# Editing an antibody Fv against a YCII-related domain-containing protein

Target, a YCII-related domain-containing protein from Alphaproteobacteria: MPLFAAIGLDHPPHAMDRRDANRDAHRAYVWDNDASIRFVGVMLDDDDNQCGSFYIFEADSADDVHAWLDKEPFVQSGVYKDLVVRRFMTGKNLIPEHDWTIRADKTGEQCS

Starting Fv, numbered sequentially along each chain: VH: QVQLQQPGAELVQPGTSVRLSCKASGYTFSYHAIHWVKQRPGQGLEWIGEIYPDDGETNYNEKFKTKATLTVDKSSSTAYMQLSSLTSEDSAVYYCTRDLGAGRSFAYWGQGTLVTVSA VL: DIQMTQSPASLSASVGETVTITCRASGNIYGLLAWYQQKQGKSPQLLVYNAYDLIDGVPSRFSGSESGTQYSLKINSLQPEDFGSYYCQHGYINTVTFGSGTKLELK

Co-folded model of the target and the binder:
């Protein structure tokens, strides 16, 4: 089954406010619709501020990925200015045994 | 280029139904919801609802939930709106529209279909 | 649900004047506001999204701004083609709300 990378680049100045307002809906959507999800992460700028999201999907087609994203709460609420979806091939995988660095939030939960 | 094509006018009788079409081109139809908007003569814009072409999922403004039924035909890249039990209150221009791809700002509009309900 | 209160309902102005149209949201909308122009007999045209961002091809005499829950569209140095109706719009998950509109007329 093909793999797809999806990147959402945050839309200033309100992207973080929108992330904060929609975080519960976003988490619920991702966890309730995770069949095709293989990775979800938050991109950080040089000052450790959130500036985008990175997704890896395993899906039958790009159509399935775009349909998933079109209903996604951060997409719908305008967190991102741009979305990029690309099919990709895997190279060397070094992440499985990496101790993940957690960006602290107000509850101490790992970001999704 | 993204285009949404609608027929110009429909003349219908009260108590009947009408189905309005919106043919999309210039993009992958299944990637974006189609929204519908009503405008009575000399009045503002009202959002009717949206449909996701990939699976046909719909969301409606509660005001229109029993008036409008949204469907799609993916093979022809066409969205449809059926208006039922027509009254003079349904006489309006009906637009189909699509957002930019993120957020809910409508960059692409059909020309609108003028529906006239007359005895 | 968020209500959008647009004002004024109508506005008369001359070519070359600067005008401002306002929408107030009933709650925090985090800049999720768009502005549309509609000319008589035509479809609405998106001018501004994300409260600030001009659509490509929209003249720089148009600008959007926000202050708290109040949003404004400013048109500097009106041109003849700028007369028509203007609508603000807020969109969120499963919900879209338009302002009542402002008719901008030649004085």
């Amino acid at each position: 089954m093909p793999l797809f990378a999806a990147i959402g680049l945050d839309h200033p100045p309100h992207a973080m406010d929108r992330r904060d307002a929609n975080r519960d809906a976003h988490r619920a959507y991702v966890w309730d619709n995770d069949a095709s999800i293989r990775f979800v992460g938050v991109m950080l700028d040089d000052d450790d501020n959130q500036c985008g999201s990175f997704y890896i999907f395993e899906a039958d087609s790009a159509d399935d990925v775009h349909a998933w994203l079109d209903k996604e709460p951060f997409v719908q609420s305008g967190v991102y200015k741009d979305l990029v979806v690309r099919r990709f091939m895997t190279g060397k995988n070094l992440i499985p045994e990496h101790d993940w660095t957690i960006r602290a939030d107000k509850t101490g939960e790992q970001c999704s | 280029q993204v285009q949404l094509q609608q027929p110009g006018a429909e003349l219908v009788q009260p108590g009947t139904s009408v189905r309005l079409s919106c043919k999309a081109s210039g993009y992958t139809f299944s990637y974006h919801a189609i929204h519908w908007v009503k405008q009575r003569p000399g009045q503002g814009l009202e959002w009717i609802g949206e449909i996701y072409p990939d699976d046909g999922e719909t969301n409606y403004n509660e005001k229109f939930k029993t008036k409008a039924t949204l469907t799609v035909d993916k093979s022809s890249s066409t969205a449809y709106m059926q208006l039922s039990s027509l009254t003079s209150e349904d006489s309006a221009v009906y637009y189909c529209t699509r957002d930019l791809g993120a957020g809910r700002s409508f960059a692409y509009w059909g020309q609108g279909t003028l529906v006239t309900v007359s005895a | 649900d968020i209500q959008m209160t647009q004002s004024p309902a109508s506005l008369s102005a001359s070519v070359g004047e600067t005008v401002t149209i306002t929408c107030r949201a009933s709650g925090n909308i985090y800049g999720l506001l768009a502005w549309y122009q509609q000319k008589q007999g035509k479809s609405p045209q998106l001018l501004v999204y994300n409260a600030y961002d001009l659509i490509d091809g929209v003249p720089s005499r148009f600008s959007g701004s926000e202050s708290g829950t109040q949003y404004s569209l400013k048109i500097n140095s009106l041109q003849p083609e700028d007369f028509g109706s203007y609508y603000c719009q807020h969109g969120y998950i499963n919900t879209v709300t338009f302002g009542s509109g402002t008719k901008l007329e030649l004085k």

All structures and binding outcomes here are predictions, with no experimental measurements behind them.

## Variant 1

Q: Heavy Y31 contacts target D63 and H66, while light Y30 touches target D17, R18 and A21. Which way does binding move with heavy Y31S and light Y30L?

A: Sharply upward, in the prediction, and this becomes the template. Heavy S31 hydrogen-bonds to the backbone of target D63, a residue that heavy T28 now also engages. Light L30 rests against target D17 and R18. Smaller side chains may let both loops settle better, though neither edit is tested alone.

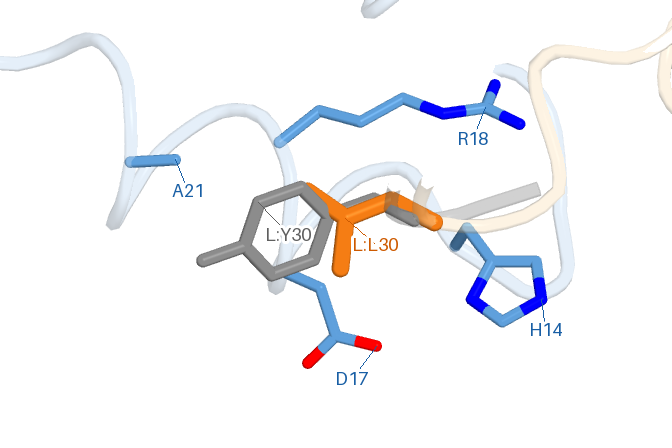
Light Y30L near target H14, D17, R18 and A21, with the old side chain gray, the new one orange and target residues blue. Here and below, any dashes link polar atoms that lie close in one sampled model; the text goes by what most predictions agree on, which may be fewer bonds.

## Variant 2

Q: Heavy D55 forms a salt bridge with target K71, and light L32 leans on target R18. After heavy D55Y and light L32S, does binding go down?

A: Yes, predicted binding drops, so the template stays. Light S32 hydrogen-bonds to target R18, but heavy Y55 only grazes target K71. The new bond probably cannot repay the lost charge pair and packing.

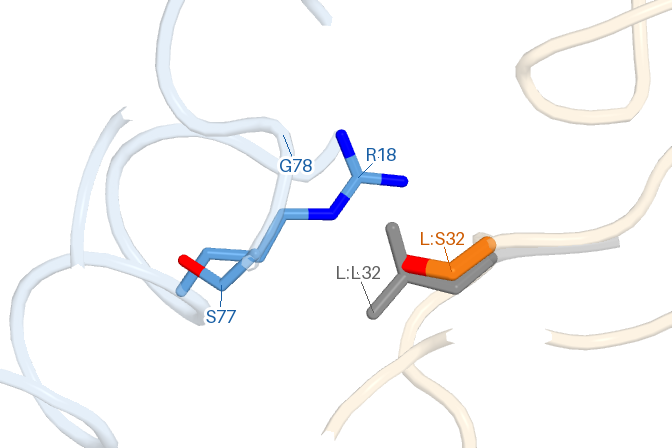
Light L32S near target R18, S77 and G78.

## Variant 3

Q: Heavy Y52 lies against target D70 and K71 and hydrogen-bonds to Q76; light L30 touches target D17 and R18. Can heavy Y52S with light L30I out-bind the template?

A: No, it is predicted to fall short. Light I30 keeps its partners and adds target H14, whereas heavy S52 hardly reaches target K71. The missing tyrosine is the likelier cause.

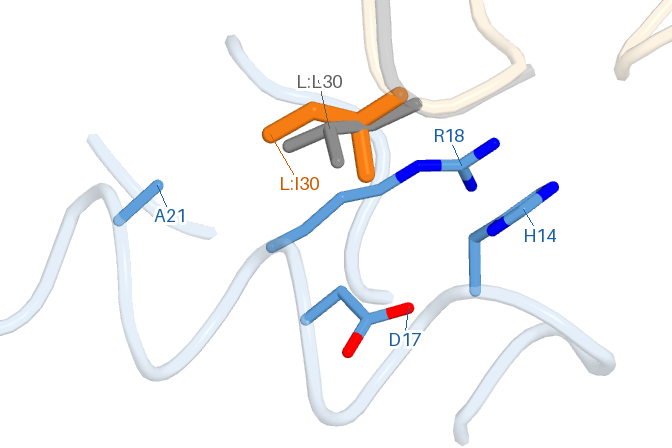
Light L30I near target H14, D17, R18 and A21.

## Variant 4

Q: Heavy T28 hydrogen-bonds to target D63. Target R18 meets the light G31 backbone and the light L32 side chain. Where does binding go with heavy T28N plus light G31T and L32E?

A: Steeply downward, by computation. No reliable bound structure emerges, so contacts cannot explain the loss. Added bulk and charge may disturb the loop's fit around target R18.

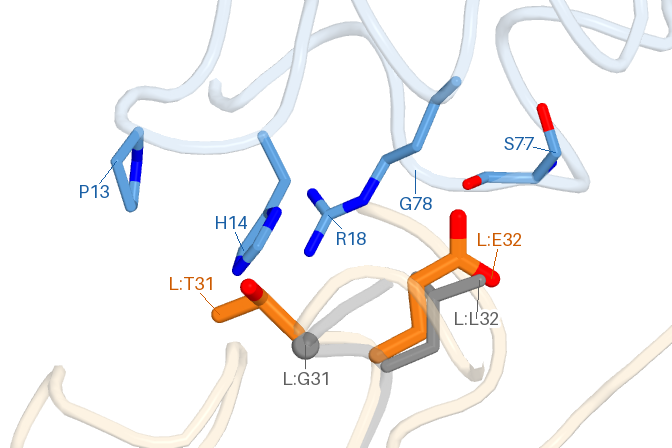
Light L32E and G31T, overlaid on the template's pose, near target P13, H14, R18, S77 and G78.

## Variant 5

Q: Heavy D55 pairs with target K71, heavy G103 bonds backbone to backbone with target V75, and light L30 touches target D17 and R18. Do heavy D55R and G103P with light L30V weaken binding?

A: Yes, modelled binding falls greatly. Heavy R55 puts a positive charge beside target K71, and heavy P103 loses the backbone bond. Light V30 trades target D17 for H14. Repulsion plausibly contributes, as does proline's rigid backbone, which lacks an amide hydrogen.

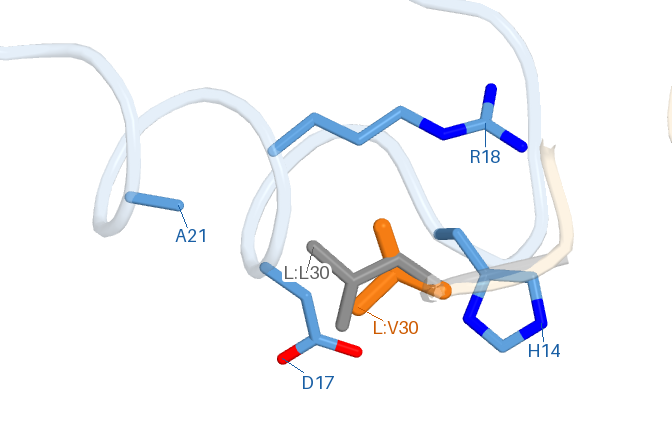
Light L30V near target H14, D17, R18 and A21.

## Variant 6

Q: Heavy S31 contacts target D63 and H66, and light Y49, in the framework, rests on target H11. Can heavy S31H with light Y49E beat the template?

A: No, its predicted binding is weaker. Heavy H31 engages target D63 and H66, although heavy T28 lets go of D63. Light E49 scarcely meets target H11, suggesting that the aromatic ring matters there.

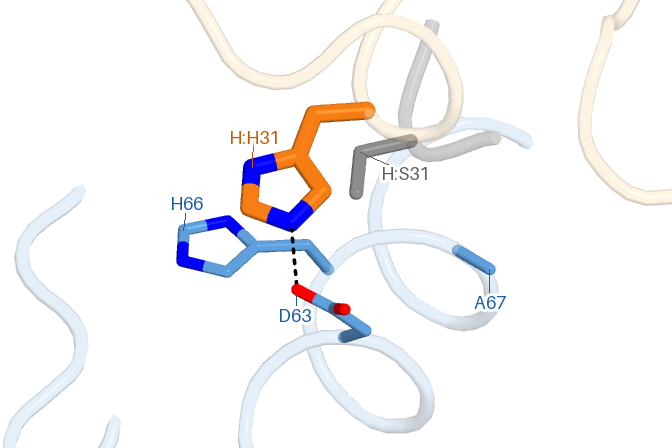
Heavy S31H near target D63, H66 and A67.

## Variant 7

Q: Heavy Y52 contacts target D70, K71 and Q76; heavy D54 meets target A67 and K71; the light G31 backbone bonds to target R18. How does binding shift with heavy Y52W and D54Y plus light G31F?

A: Far downward, in the model. The placement is too uncertain to read contacts from, but three larger aromatic side chains may simply not fit.

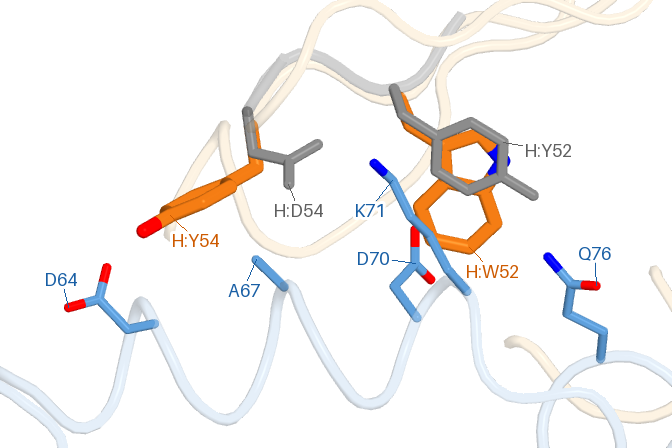
Heavy Y52W and D54Y, overlaid on the template's pose, near target D64, A67, D70, K71 and Q76.

## Variant 8

Q: Heavy T28 and S31 both hydrogen-bond to target D63, and the serine also touches target H66. After heavy T28N and S31H, does binding drop?

A: No, predicted binding stays about level, and the template is kept. Both new residues still bond to target D63. This tolerance suggests that the light-chain edits drive the losses in variants 4 and 6.

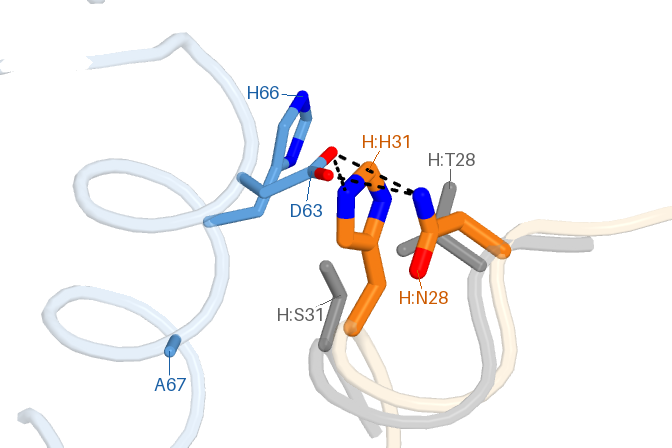
Heavy S31H and T28N near target D63, H66 and A67.

## Variant 9

Q: Heavy S31 contacts target D63 and H66, heavy E57 pairs with target K71, and light L32 leans on target R18. Can heavy S31R and E57D with light L32V out-bind the template?

A: Yes, it is predicted to, and it becomes the template. Heavy R31 forms a salt bridge with target D63 and hydrogen-bonds to H66. Heavy D57 and light V32 keep their partners, while heavy T28 loses its bond to target D63. The new charge pair is a plausible reason, but the three edits are not separated.

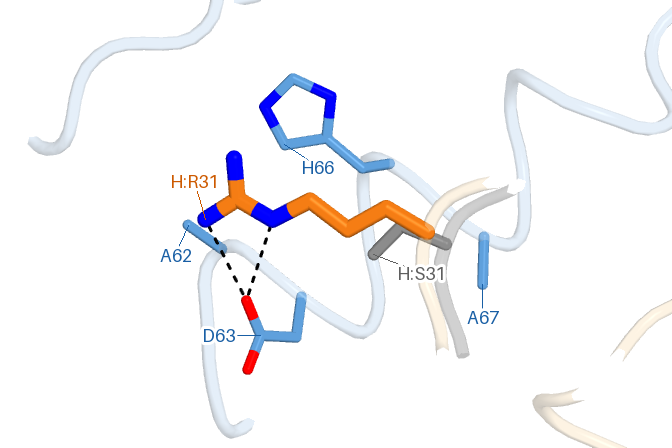
Heavy S31R near target A62, D63, H66 and A67.

## Variant 10

Q: Heavy T28 now only brushes target D63, and heavy D54 sits on target A67, close to D64. Which direction does binding take with heavy T28S and D54K?

A: Upward, as computed, and both edits join the template. Heavy S28 hydrogen-bonds to target D63. Heavy K54 stays on target A67 and forms a salt bridge with D64. Turning repulsion into attraction probably helps on this acidic helix, and the added hydrogen bond may too.

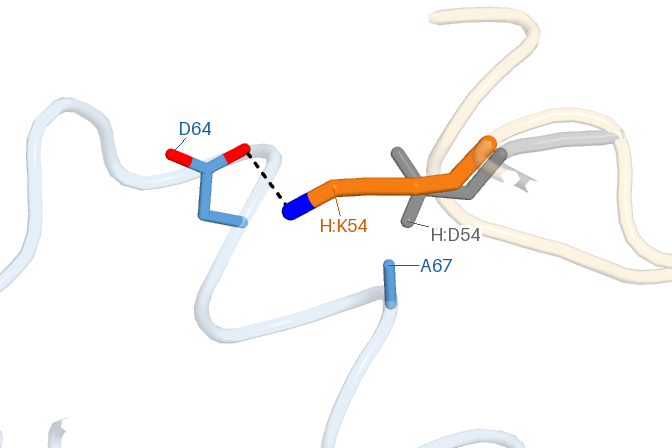
Heavy D54K near target D64 and A67.

## Variant 11

Q: Heavy D55 pairs with target K71, and light V32 touches target R18. Does binding decline after heavy D55Y and light V32I?

A: Yes, in the prediction it does. Light I32 keeps target R18 and adds S77, but heavy Y55 finds no lasting contact. As in variant 2, the lost salt bridge is the likely cost.

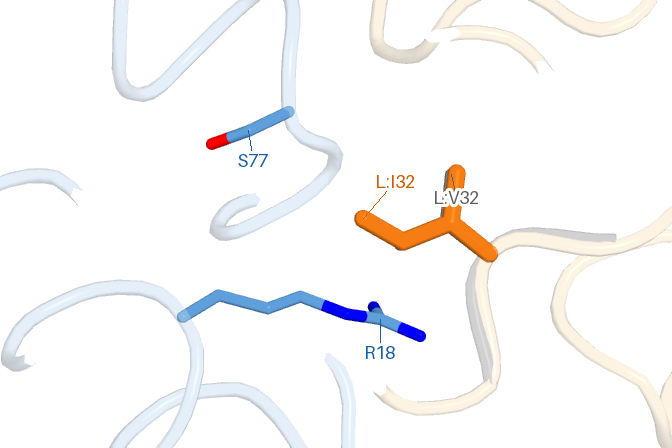
Light V32I near target R18 and S77.

## Variant 12

Q: Heavy D55 pairs with target K71, heavy G103 bonds to the target V75 backbone, and light G91 grazes target Q76. Can heavy D55T and G103D with light G91L surpass the template?

A: No, modelled binding is weaker. The salt bridge and backbone bond disappear, and light L91 has no stable partner. Heavy R31 and A33 also lose hydrogen bonds, so the disturbance may spread beyond the edited sites.

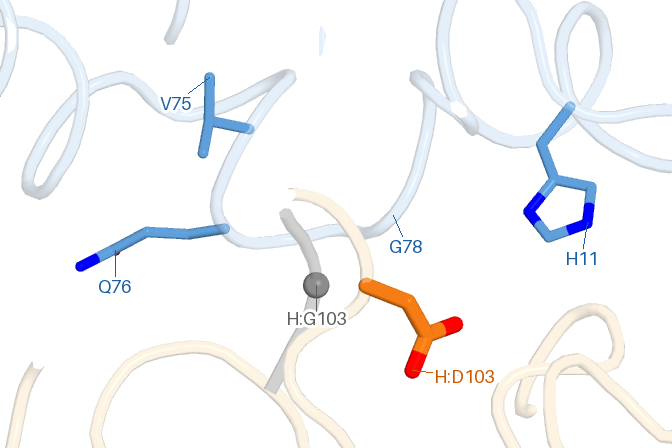
Heavy G103D near target H11, V75, Q76 and G78.

## Variant 13

Q: Heavy S30 lightly touches target D63 and A67, as heavy G101 does target V75 and L83. Which way do heavy S30H and G101Y move binding?

A: Strongly downward, by prediction. Both new side chains merely skim the target, so the contacts do not explain it. The heavy CDR3 loop may need glycine's flexibility.

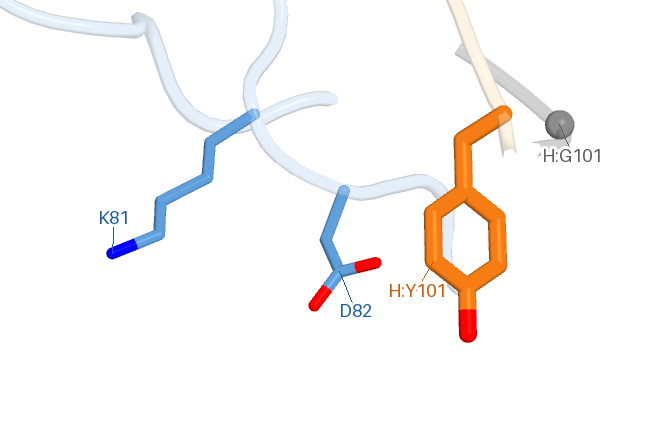
Heavy G101Y near target K81 and D82.

## Variant 14

Q: Heavy G103 bonds to target V75, while light Y49 and I93 rest on target H11 and P73, respectively. Is binding lower after heavy G103E with light Y49L and I93H?

A: Yes, computed binding is lower. Heavy E103 swaps its backbone bond for a hydrogen bond to target H11, and both light positions lose their packing. Those losses probably outweigh the gain.

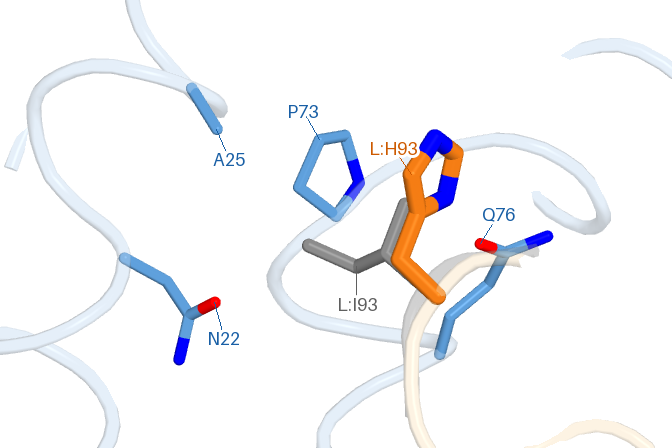
Light I93H near target N22, A25, P73 and Q76.

## Variant 15

Q: Heavy R31 engages target D63 and H66, and light Y52 lies against target P13. Can heavy R31Y with light Y52W out-bind the template?

A: No, it is predicted to fall far short. Heavy Y31 touches target A62, D63 and H66 without the salt bridge or hydrogen bond, and light W52 makes no consistent contact. Either loss could be responsible.

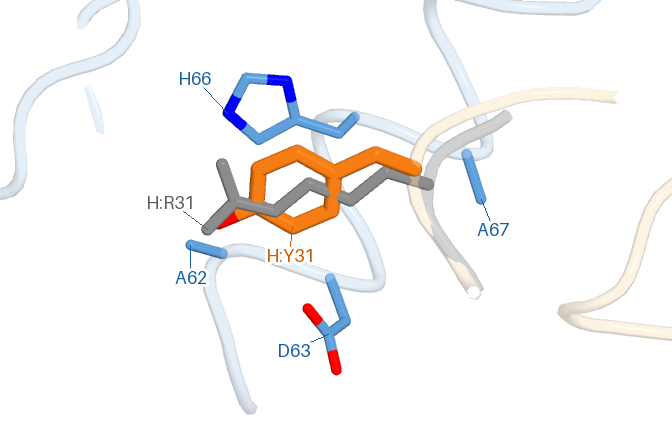
Heavy R31Y near target A62, D63, H66 and A67.

## Variant 16

Q: Heavy R31 holds target D63 and H66, and heavy Y52 spans target D70, K71 and Q76. Where does binding head with heavy R31K and Y52V?

A: Far downward, in the model, with no dependable structure to inspect. Lysine preserves the charge, so this result and variant 3 cast more suspicion on removing the tyrosine.

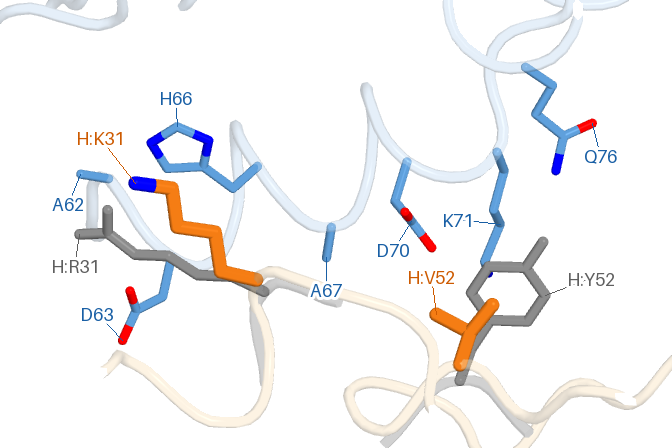
Heavy R31K and Y52V, overlaid on the template's pose, near target D63, H66, D70, K71 and Q76.

## Variant 17

Q: Heavy G101 grazes target V75 and L83, while light Y92 hydrogen-bonds to target N22 and touches S77. Do heavy G101L and light Y92F reduce binding?

A: Yes, predicted binding decreases. Heavy L101 gains packing against target D82 and L83, but light F92 loses its hold. The missing hydroxyl, the replaced glycine or both may account for it.

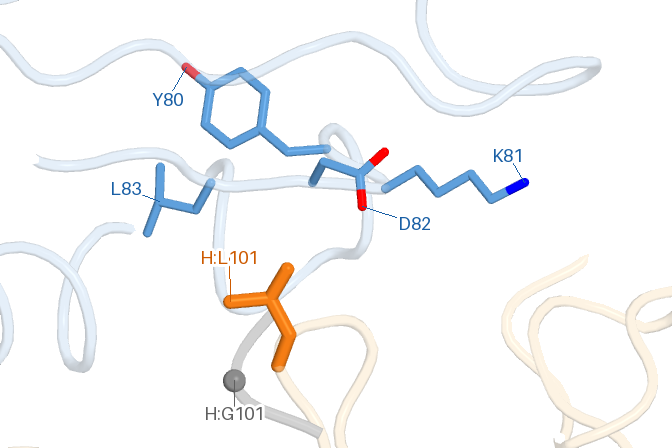
Heavy G101L near target Y80, K81, D82 and L83.

## What this target wants

Variant 10 is the best overall, with a confidently modelled interface and far better predicted binding than the start. It carries heavy T28S, Y31R, D54K and E57D, plus light Y30L and L32V.

Final sequence: VH: QVQLQQPGAELVQPGTSVRLSCKASGYSFSRHAIHWVKQRPGQGLEWIGEIYPKDGDTNYNEKFKTKATLTVDKSSSTAYMQLSSLTSEDSAVYYCTRDLGAGRSFAYWGQGTLVTVSA VL: DIQMTQSPASLSASVGETVTITCRASGNILGVLAWYQQKQGKSPQLLVYNAYDLIDGVPSRFSGSESGTQYSLKINSLQPEDFGSYYCQHGYINTVTFGSGTKLELK

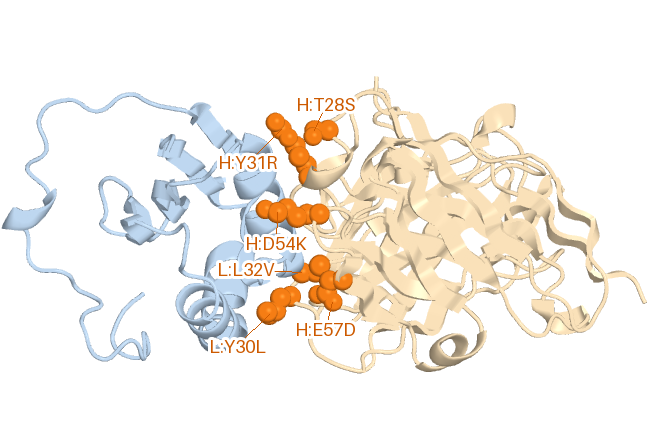
The final complex, with the target pale blue, the binder pale orange and side chains that differ from the start as orange spheres.

Because the edits come in groups, preferences at single positions are inferences. On the heavy chain, the predictions favor charges that complement the target helix: arginine at 31 for target D63, lysine at 54 for target D64, and acids at 55 and 57 for target K71. They also favor a small polar residue at heavy 28, tyrosine at heavy 52, and glycines at heavy 101 and 103.

On the light chain, they favor modest aliphatic residues at 30 and 32, flanking G31 around target R18, and tyrosines at 49, 52 and 92 against target H11, P13 and N22. They argue against removing the acid at heavy 55, replacing these tyrosines, or putting bulky side chains in place of the loop glycines.